The target is the protein archease from Methanococcales.

Target sequence: MFEYFETMADMGIIARGDTLEEAFKESAKALSNLMVNLNTVEKKIKRKIEVNSEDLYSLLYDFLTELLIIMDSEQLVFSDFDIKIYKKEGNNNDNEHGKEHDKYNSENEKYILKCVAYGEKLNKEKHETKEEVKAITYHKMEIKKENNEYVIKYIVDL

Starting minibinder sequence: MEEAIKKIKEIREEYLRKFGKSEDFRKKAEHFLKRAVKLVKKLGFDPNSEEFGRFFKAVRNQFEALRKEALRAQ

Folding the sequences together gives this model.
């Protein structure tokens, strides 16, 4: 489930799900629905997306940004998403705190998101185009669990 | 392909020059650059195509959004 809230010169999204994956799915559906009427999009093609990030905020940002860039550059619209999120297993308690070499390693990735996005080529006669979304932002981004429900809030630039 | 990556790096350098003192901005911009480069390689854009032009515009938009956030943090 997702919904919108009004901001100056931007659009805010609230997405909810019983699982983190469902909340991410609703976040992606909301992004697509800003650009076209989601109900007009058939699942004729698919794209695989994999993102790795050190935290959930970066994971959401990277995922939505990659979706946006693919949709813009390839002129695709997606209506459905199969998402799996994995947490990379870490060490038990910080028992080698004095080692600094890990601080400067190339990637501190803790989460992996794998997605199959379903949709089709944009067709202006079939799809009702709406907004041009320019960018995903970190501004006021929230990812929280409330009463056994995940709630995601994010803002896009139009 | 190399030309596309070079253009993305030039945009990165411009933004880092303008806002490079903010550690948070630098970290986010470097992370985003890595993602953009990987995406160019994965999608295999022809640098002379309209498809690449749209990609390049989208990348620039993301850097502009990061710039706005860096200014708000000051």

Every structure and every effect on binding described here comes from a prediction, and none has been measured.

Round 1 changes binder Lys27 to Gly in helix 2, where the lysine forms a salt bridge with target Glu54. The predicted loss is large, and the starting design stays as the parent, the best design so far. The variant cannot be placed reliably on the target. Glycine removes the charge and tends to loosen helices, and either effect may contribute.

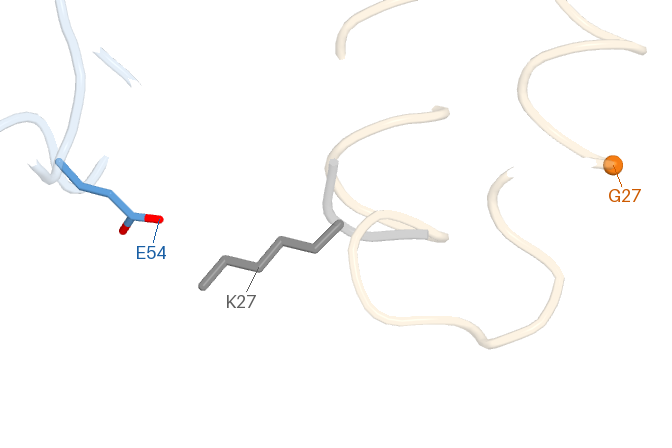
Binder Lys27 to Gly is overlaid on the parent's pose, with the old side chain in gray, the new residue in orange and target Glu54 in blue. Each close-up shows one of several predicted models, with close polar atoms joined by dashes; the description keeps to bonds found in a majority of the models.

Round 2 changes binder Glu51 to Ala in helix 3, where the glutamate rests against target Ser73. Computed binding goes up, and the variant becomes the parent. Alanine only grazes Ser73, so added contact does not explain the gain. Removing a negative charge near an acidic stretch of the target may help in this background.

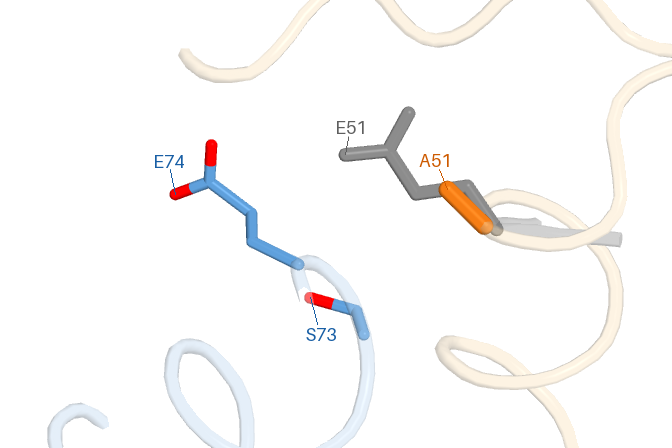
Binder Glu51 to Ala is shown with target Ser73 and Glu74.

Round 3 changes binder Arg72 to Met, near the end of helix 3. The arginine pairs with target Asp10 and lies against His139. The variant scores far below the parent. Methionine finds no lasting partner, the binder shifts, and its packing on target Val51, Ile69 and Ser73 is reduced. The salt bridge may help hold this parent's orientation.

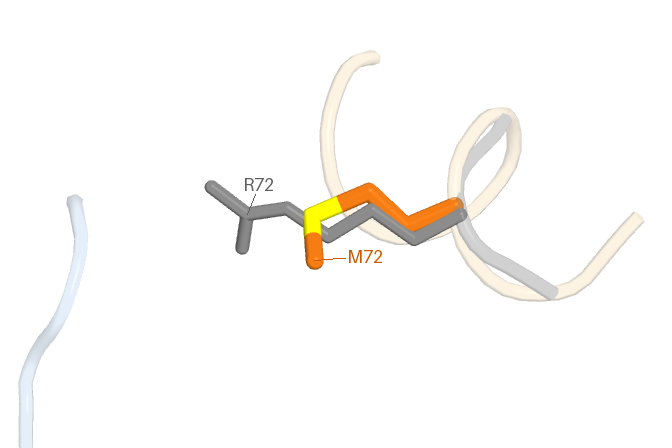
Binder Arg72 to Met is shown with the parent overlaid on the new pose.

Round 4 makes three replacements in binder helix 3: Arg54 to Ala, Gln62 to Arg and Lys68 to Arg. Arg54 hydrogen-bonds to the backbone of target Asp72 and Ser73 and packs against both and Gln75. Gln62 hydrogen-bonds to target Tyr61 and the Ile136 backbone and touches Thr65 and Ala135, while binder Lys68 pairs with target Asp157. Computed binding goes down sharply. Arg68 keeps the salt bridge, but Ala54 loses its hydrogen bonds and Arg62 retains only target Tyr61. Those two sites are the likelier causes, though neither is isolated.

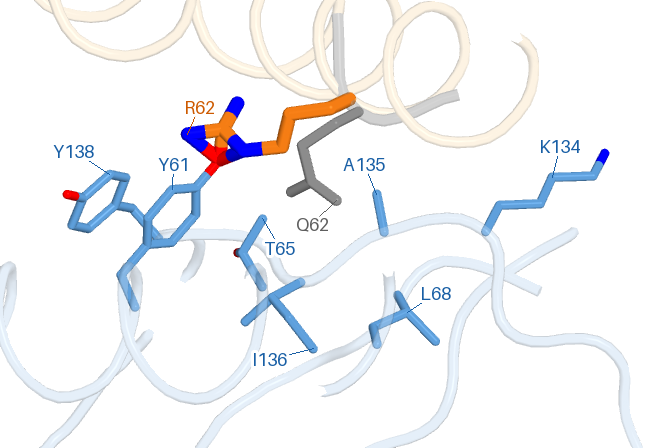
Binder Gln62 to Arg is shown among target residues including Tyr61, Thr65, Ala135 and Ile136.

Round 5 changes binder Glu69 to Lys in helix 3. The glutamate lies against target Thr137 and Tyr138 and hydrogen-bonds to the backbone of Tyr138 and His139. Computed binding is essentially unchanged, and the parent stays. Lysine packs only against target His139, a contact that binder Arg72 gives up. The contacts do not explain why losing the hydrogen bonds costs so little.

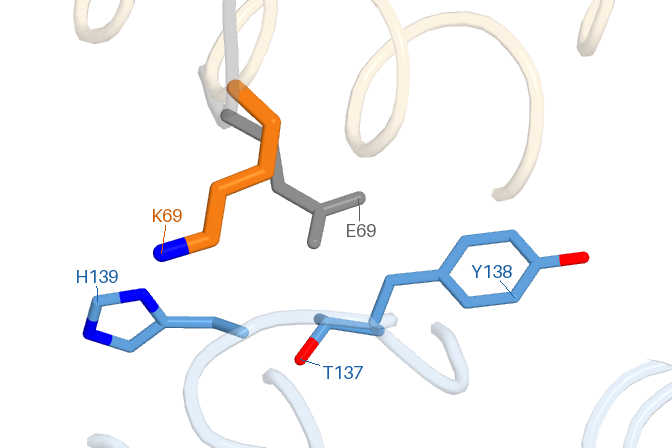
Binder Glu69 to Lys appears beside target Thr137, Tyr138 and His139.

Round 6 changes binder Leu43 to Pro in helix 2, where the leucine just brushes target Ser73 and Glu74. The result is a predicted loss. Proline makes no steady contact, and binder Lys42, Phe45 and Ala58 lose contacts with target Lys48, Ser73 and Ile69, respectively. Lacking a backbone amide hydrogen, proline probably distorts the helix end and displaces its neighbours.

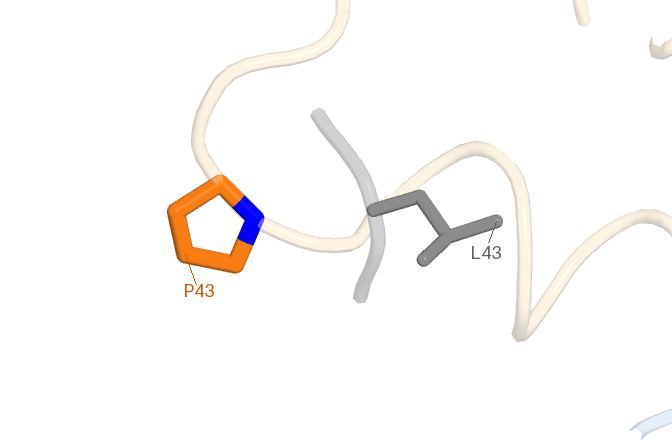
Binder Leu43 to Pro is drawn with the parent superimposed on the new pose.

Round 7 changes binder Lys42 to Glu, Arg54 to Met and Arg72 to His. Lys42, in helix 2, pairs with target Glu66 and hydrogen-bonds to the Lys48 backbone. Arg54 holds the target backbone at Asp72 and Ser73, and Arg72 meets target Asp10 and His139. The variant scores below the parent. Glu42 now faces a like charge in target Glu66, Met54 packs without hydrogen bonds, and His72 has no stable partner. Any of the three could contribute.

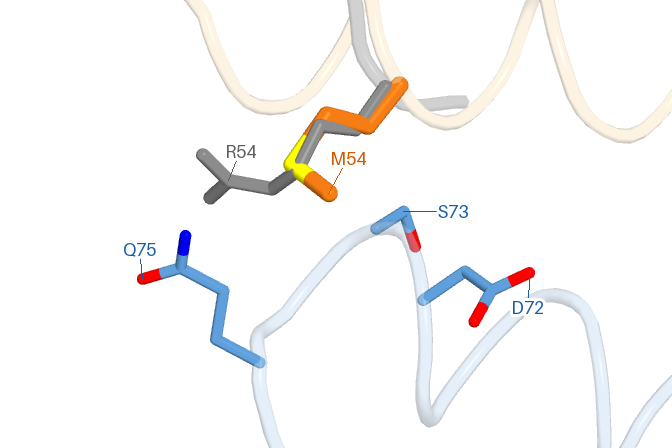
Binder Arg54 to Met is shown with target Asp72, Ser73 and Gln75.

Round 8 changes binder Ala51 to Tyr, Arg54 to Thr and Gln62 to Val. Ala51 grazes target Ser73, Arg54 bonds to the target backbone there, and Gln62 links target Tyr61 and Ile136. A large predicted loss follows. Tyr51 packs against target Ser73 and Gln75 and hydrogen-bonds to Lys121, but Thr54 keeps only the bond to Ser73, and Val62 makes only glancing contact. The lost polar interactions plausibly outweigh anything tyrosine adds.

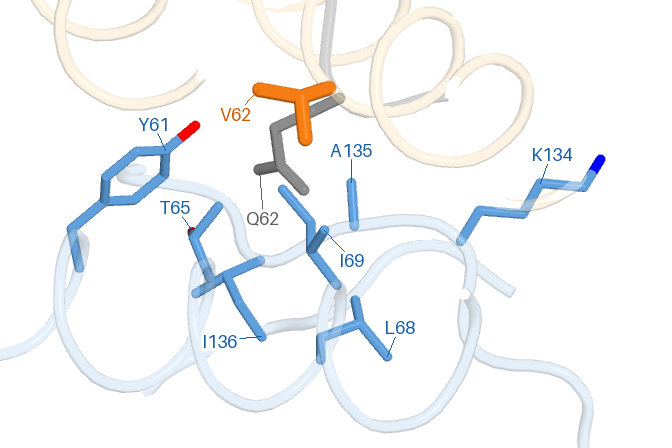
Binder Gln62 to Val appears among target residues including Tyr61, Thr65, Ile69, Ala135 and Ile136.

Round 9 changes binder Lys9 to Arg in helix 1, and Ala51 to Glu and Gly53 to Lys in helix 3. Of the old residues, only Ala51 reaches the target, lightly, at Ser73. The variant scores above the parent, and all three replacements are carried forward. Glu51 still only skims Ser73, and the other two make no steady contact, so the interface offers no explanation. Replacing glycine may stabilize helix 3, but that change is not tested alone.

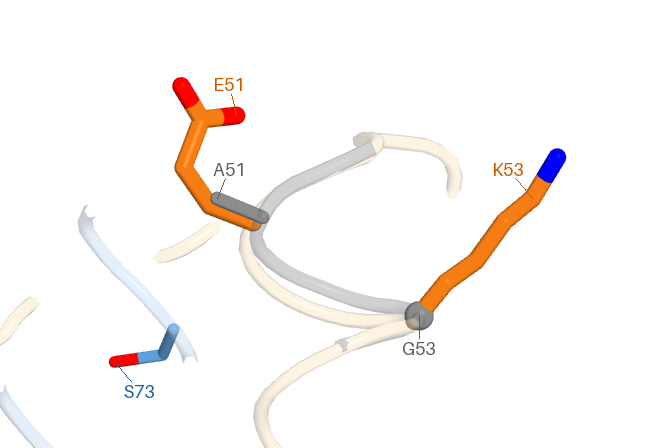
Binder Ala51 to Glu and Gly53 to Lys are shown with target Ser73.

Round 10 changes binder Arg54 to Gln. The arginine still bonds to the backbone of target Asp72 and Ser73 and lies against Gln75. Computed binding goes down steeply. Glutamine hardly reaches Asp72 and Ser73, and binder Phe45 leaves target Glu74, although binder Glu51 settles against target Ser73. This single replacement suggests that the site needs arginine's reach and its positively charged hydrogen-bond donors, which suit the backbone carbonyls at the end of a target helix.

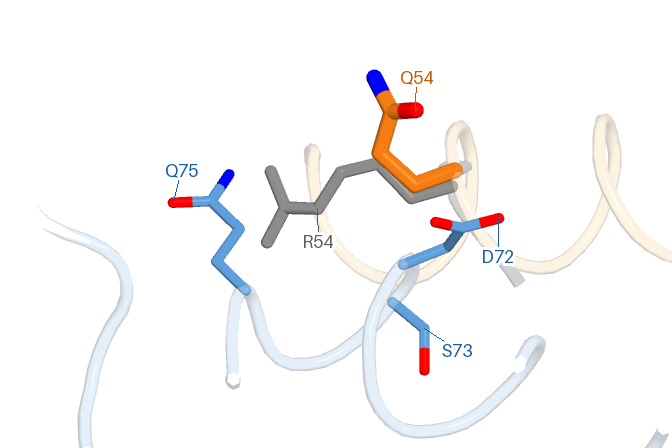
Binder Arg54 to Gln is drawn beside target Asp72, Ser73 and Gln75.

Round 11 changes binder Glu51 to Leu, where the glutamate lightly touches target Ser73. The variant scores below the parent. Leucine packs against target Ser73 and Glu74, while binder Leu66 loses target Tyr138. Extra packing at one end of helix 3 may disturb the fit at the other.

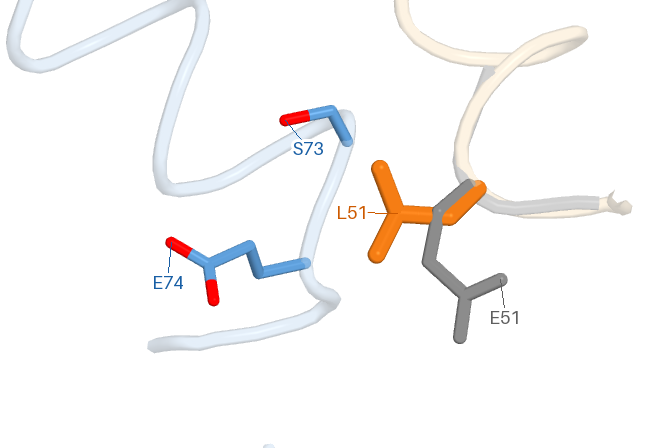
Binder Glu51 to Leu is shown with target Ser73 and Glu74.

Round 12 changes binder Glu51 to Asp, again starting from a faint contact with target Ser73. The variant scores level with the parent and is not kept. Aspartate touches Ser73 just as faintly, so the length of the acidic side chain seems to matter little.

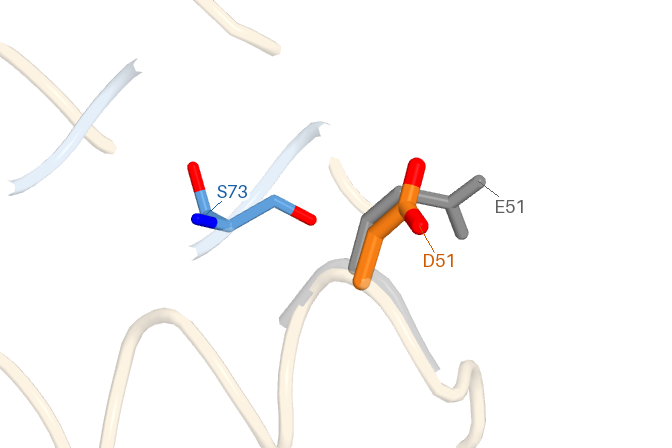
Binder Glu51 to Asp appears next to target Ser73.

Round 13 changes binder Asp24 to Asn and Arg35 to Lys in helix 2, and Phe45 to Leu in the following loop. Asp24 has no steady partner, Arg35 touches target Val51 and pairs with Glu66, and Phe45 rests on target Ser73 and Glu74. Computed binding holds about steady, and the parent stays. Lys35 pairs with target Asp62 and bonds to the Asn52 backbone, while Asn24 and Leu45 make no lasting contact. Binder Phe32 and Glu51 gain packing on target Thr65 and Ser73, and binder Ala58 loses target Ile69. These exchanges may cancel out.

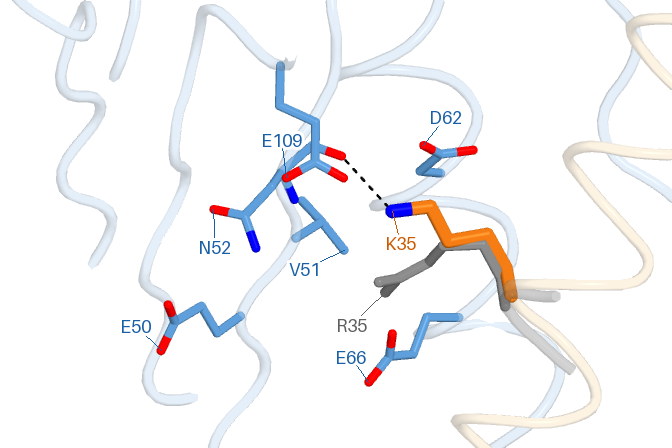
Binder Arg35 to Lys is shown among target residues including Val51, Asn52, Asp62 and Glu66.

Round 14 changes binder Leu66 to Arg in helix 3, where the leucine packs against target Tyr138. The predicted loss is large. No dependable pose emerges, so new contacts cannot be read. A long, charged side chain probably fits poorly where leucine meets the aromatic ring.

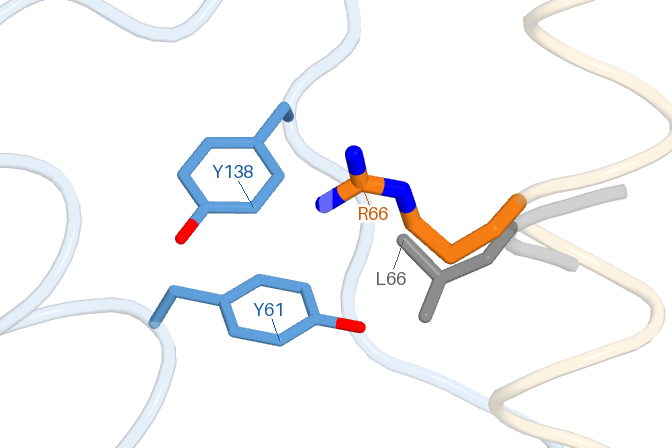
Binder Leu66 to Arg is drawn with target Tyr61 and Tyr138.

Round 15 changes binder Lys27 to Leu, Arg54 to Val and Glu69 to Leu. In this parent Lys27 only brushes target Glu54, while Arg54 bonds to the target backbone at Asp72 and Ser73, and Glu69 does so at Tyr138 and His139. The variant scores far below the parent, and its placement is uncertain. The loss of Arg54 could be enough, given round 10, but the other replacements may add to it.

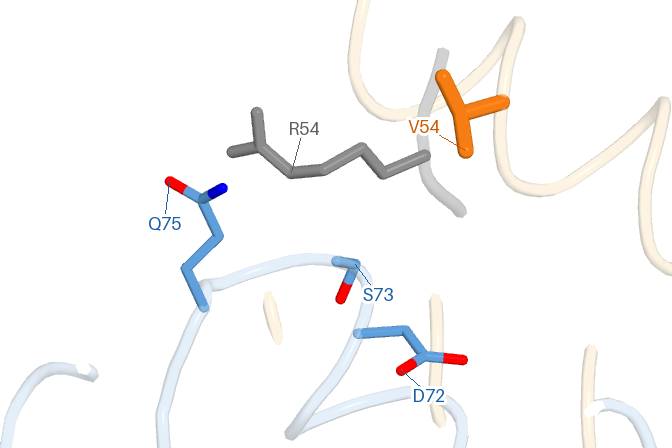
Binder Arg54 to Val is overlaid on the parent's pose beside target Asp72, Ser73 and Gln75.

Round 16 changes binder Leu39 to Tyr in helix 2, where the leucine sits against target Glu66 and Ile69. Computed binding goes down. Tyrosine packs against target Ile69 and Ile70 and hydrogen-bonds to Glu74, but binder Lys42, Phe45 and Ala58 lose contacts with target Lys48, Glu74 and Ile69, respectively. The larger ring probably pushes these neighbours out of place.

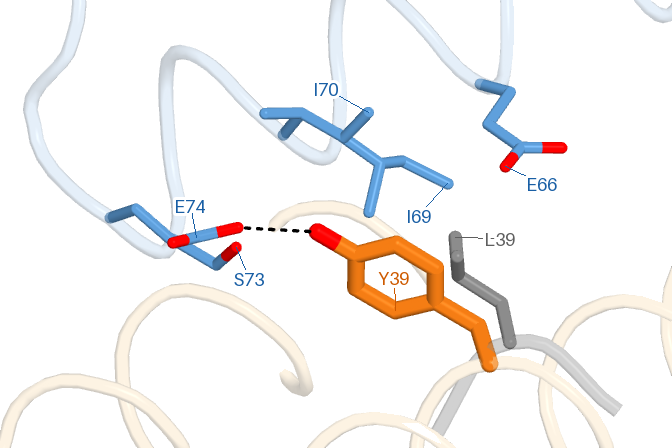
Binder Leu39 to Tyr is shown with target Glu66, Ile69, Ile70, Ser73 and Glu74.

Round 17 changes binder Lys42 to Arg, Phe45 to Trp and Glu69 to Trp. Lys42 engages target Lys48 and Glu66, Phe45 covers target Ser73 and Glu74, and Glu69 holds the target loop from Thr137 to His139. The result is a large predicted loss. Arg42 and Trp45 keep the same partners, Trp69 retains only packing on target Tyr138, and binder Phe55 trades packing on target Ser73 for a backbone hydrogen bond. Since Lys69 also lacked the loop hydrogen bonds without penalty, added bulk is a likelier cause, though the responsible site is unclear.

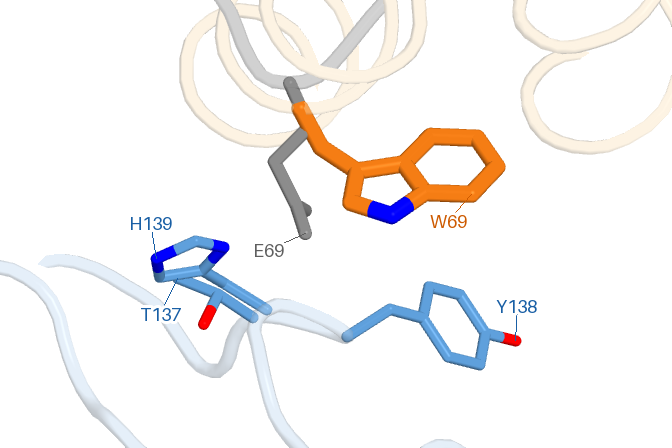
Binder Glu69 to Trp appears beside target Thr137, Tyr138 and His139.

The best design is the one from round 9, which scores far above the start and has a confidently predicted interface. With Glu51 restored, its only net replacements are Lys9 to Arg and Gly53 to Lys.

Final sequence: MEEAIKKIREIREEYLRKFGKSEDFRKKAEHFLKRAVKLVKKLGFDPNSEEFKRFFKAVRNQFEALRKEALRAQ

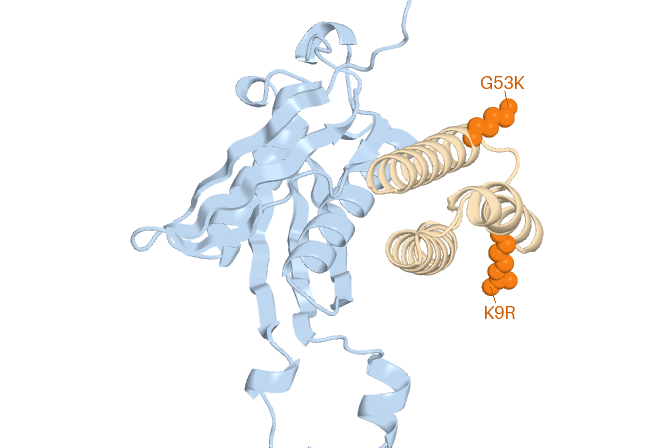
The final complex shows the target in pale blue and the binder in pale orange, with side chains that differ from the start as orange spheres.

The predictions favor a binder with arginine at position 54, bonded to the backbone of target Asp72 and Ser73, since every variant without it scores lower. They also favor medium-sized nonpolar side chains, with binder Leu39 against target Ile69 and binder Leu66 against target Tyr138. Binder Phe32, Phe55 and Ala58 complete the packing around Ile69, though they are untested. Positive charges at binder positions 35 and 42 suit the acidic patch of target Asp62 and Glu66, and binder Gln62 supplies hydrogen bonds to target Tyr61 and Ile136, but these three are varied only in combinations.

Binder Lys27 and Arg72 appear worth keeping, as replacing either alone brings a large predicted loss in earlier parents, although neither is a firm contact in the final model. Binder position 69 tolerates Glu or Lys, and position 51 accepts Ala, Glu or Asp better than Leu. Positions with no steady target contact can also improve computed binding, perhaps by steadying the fold. The predictions disfavor introducing glycine or proline into helix 2, an arginine in place of Leu66, probably an acid facing target Glu66, and bulky side chains that win local contacts at the expense of others.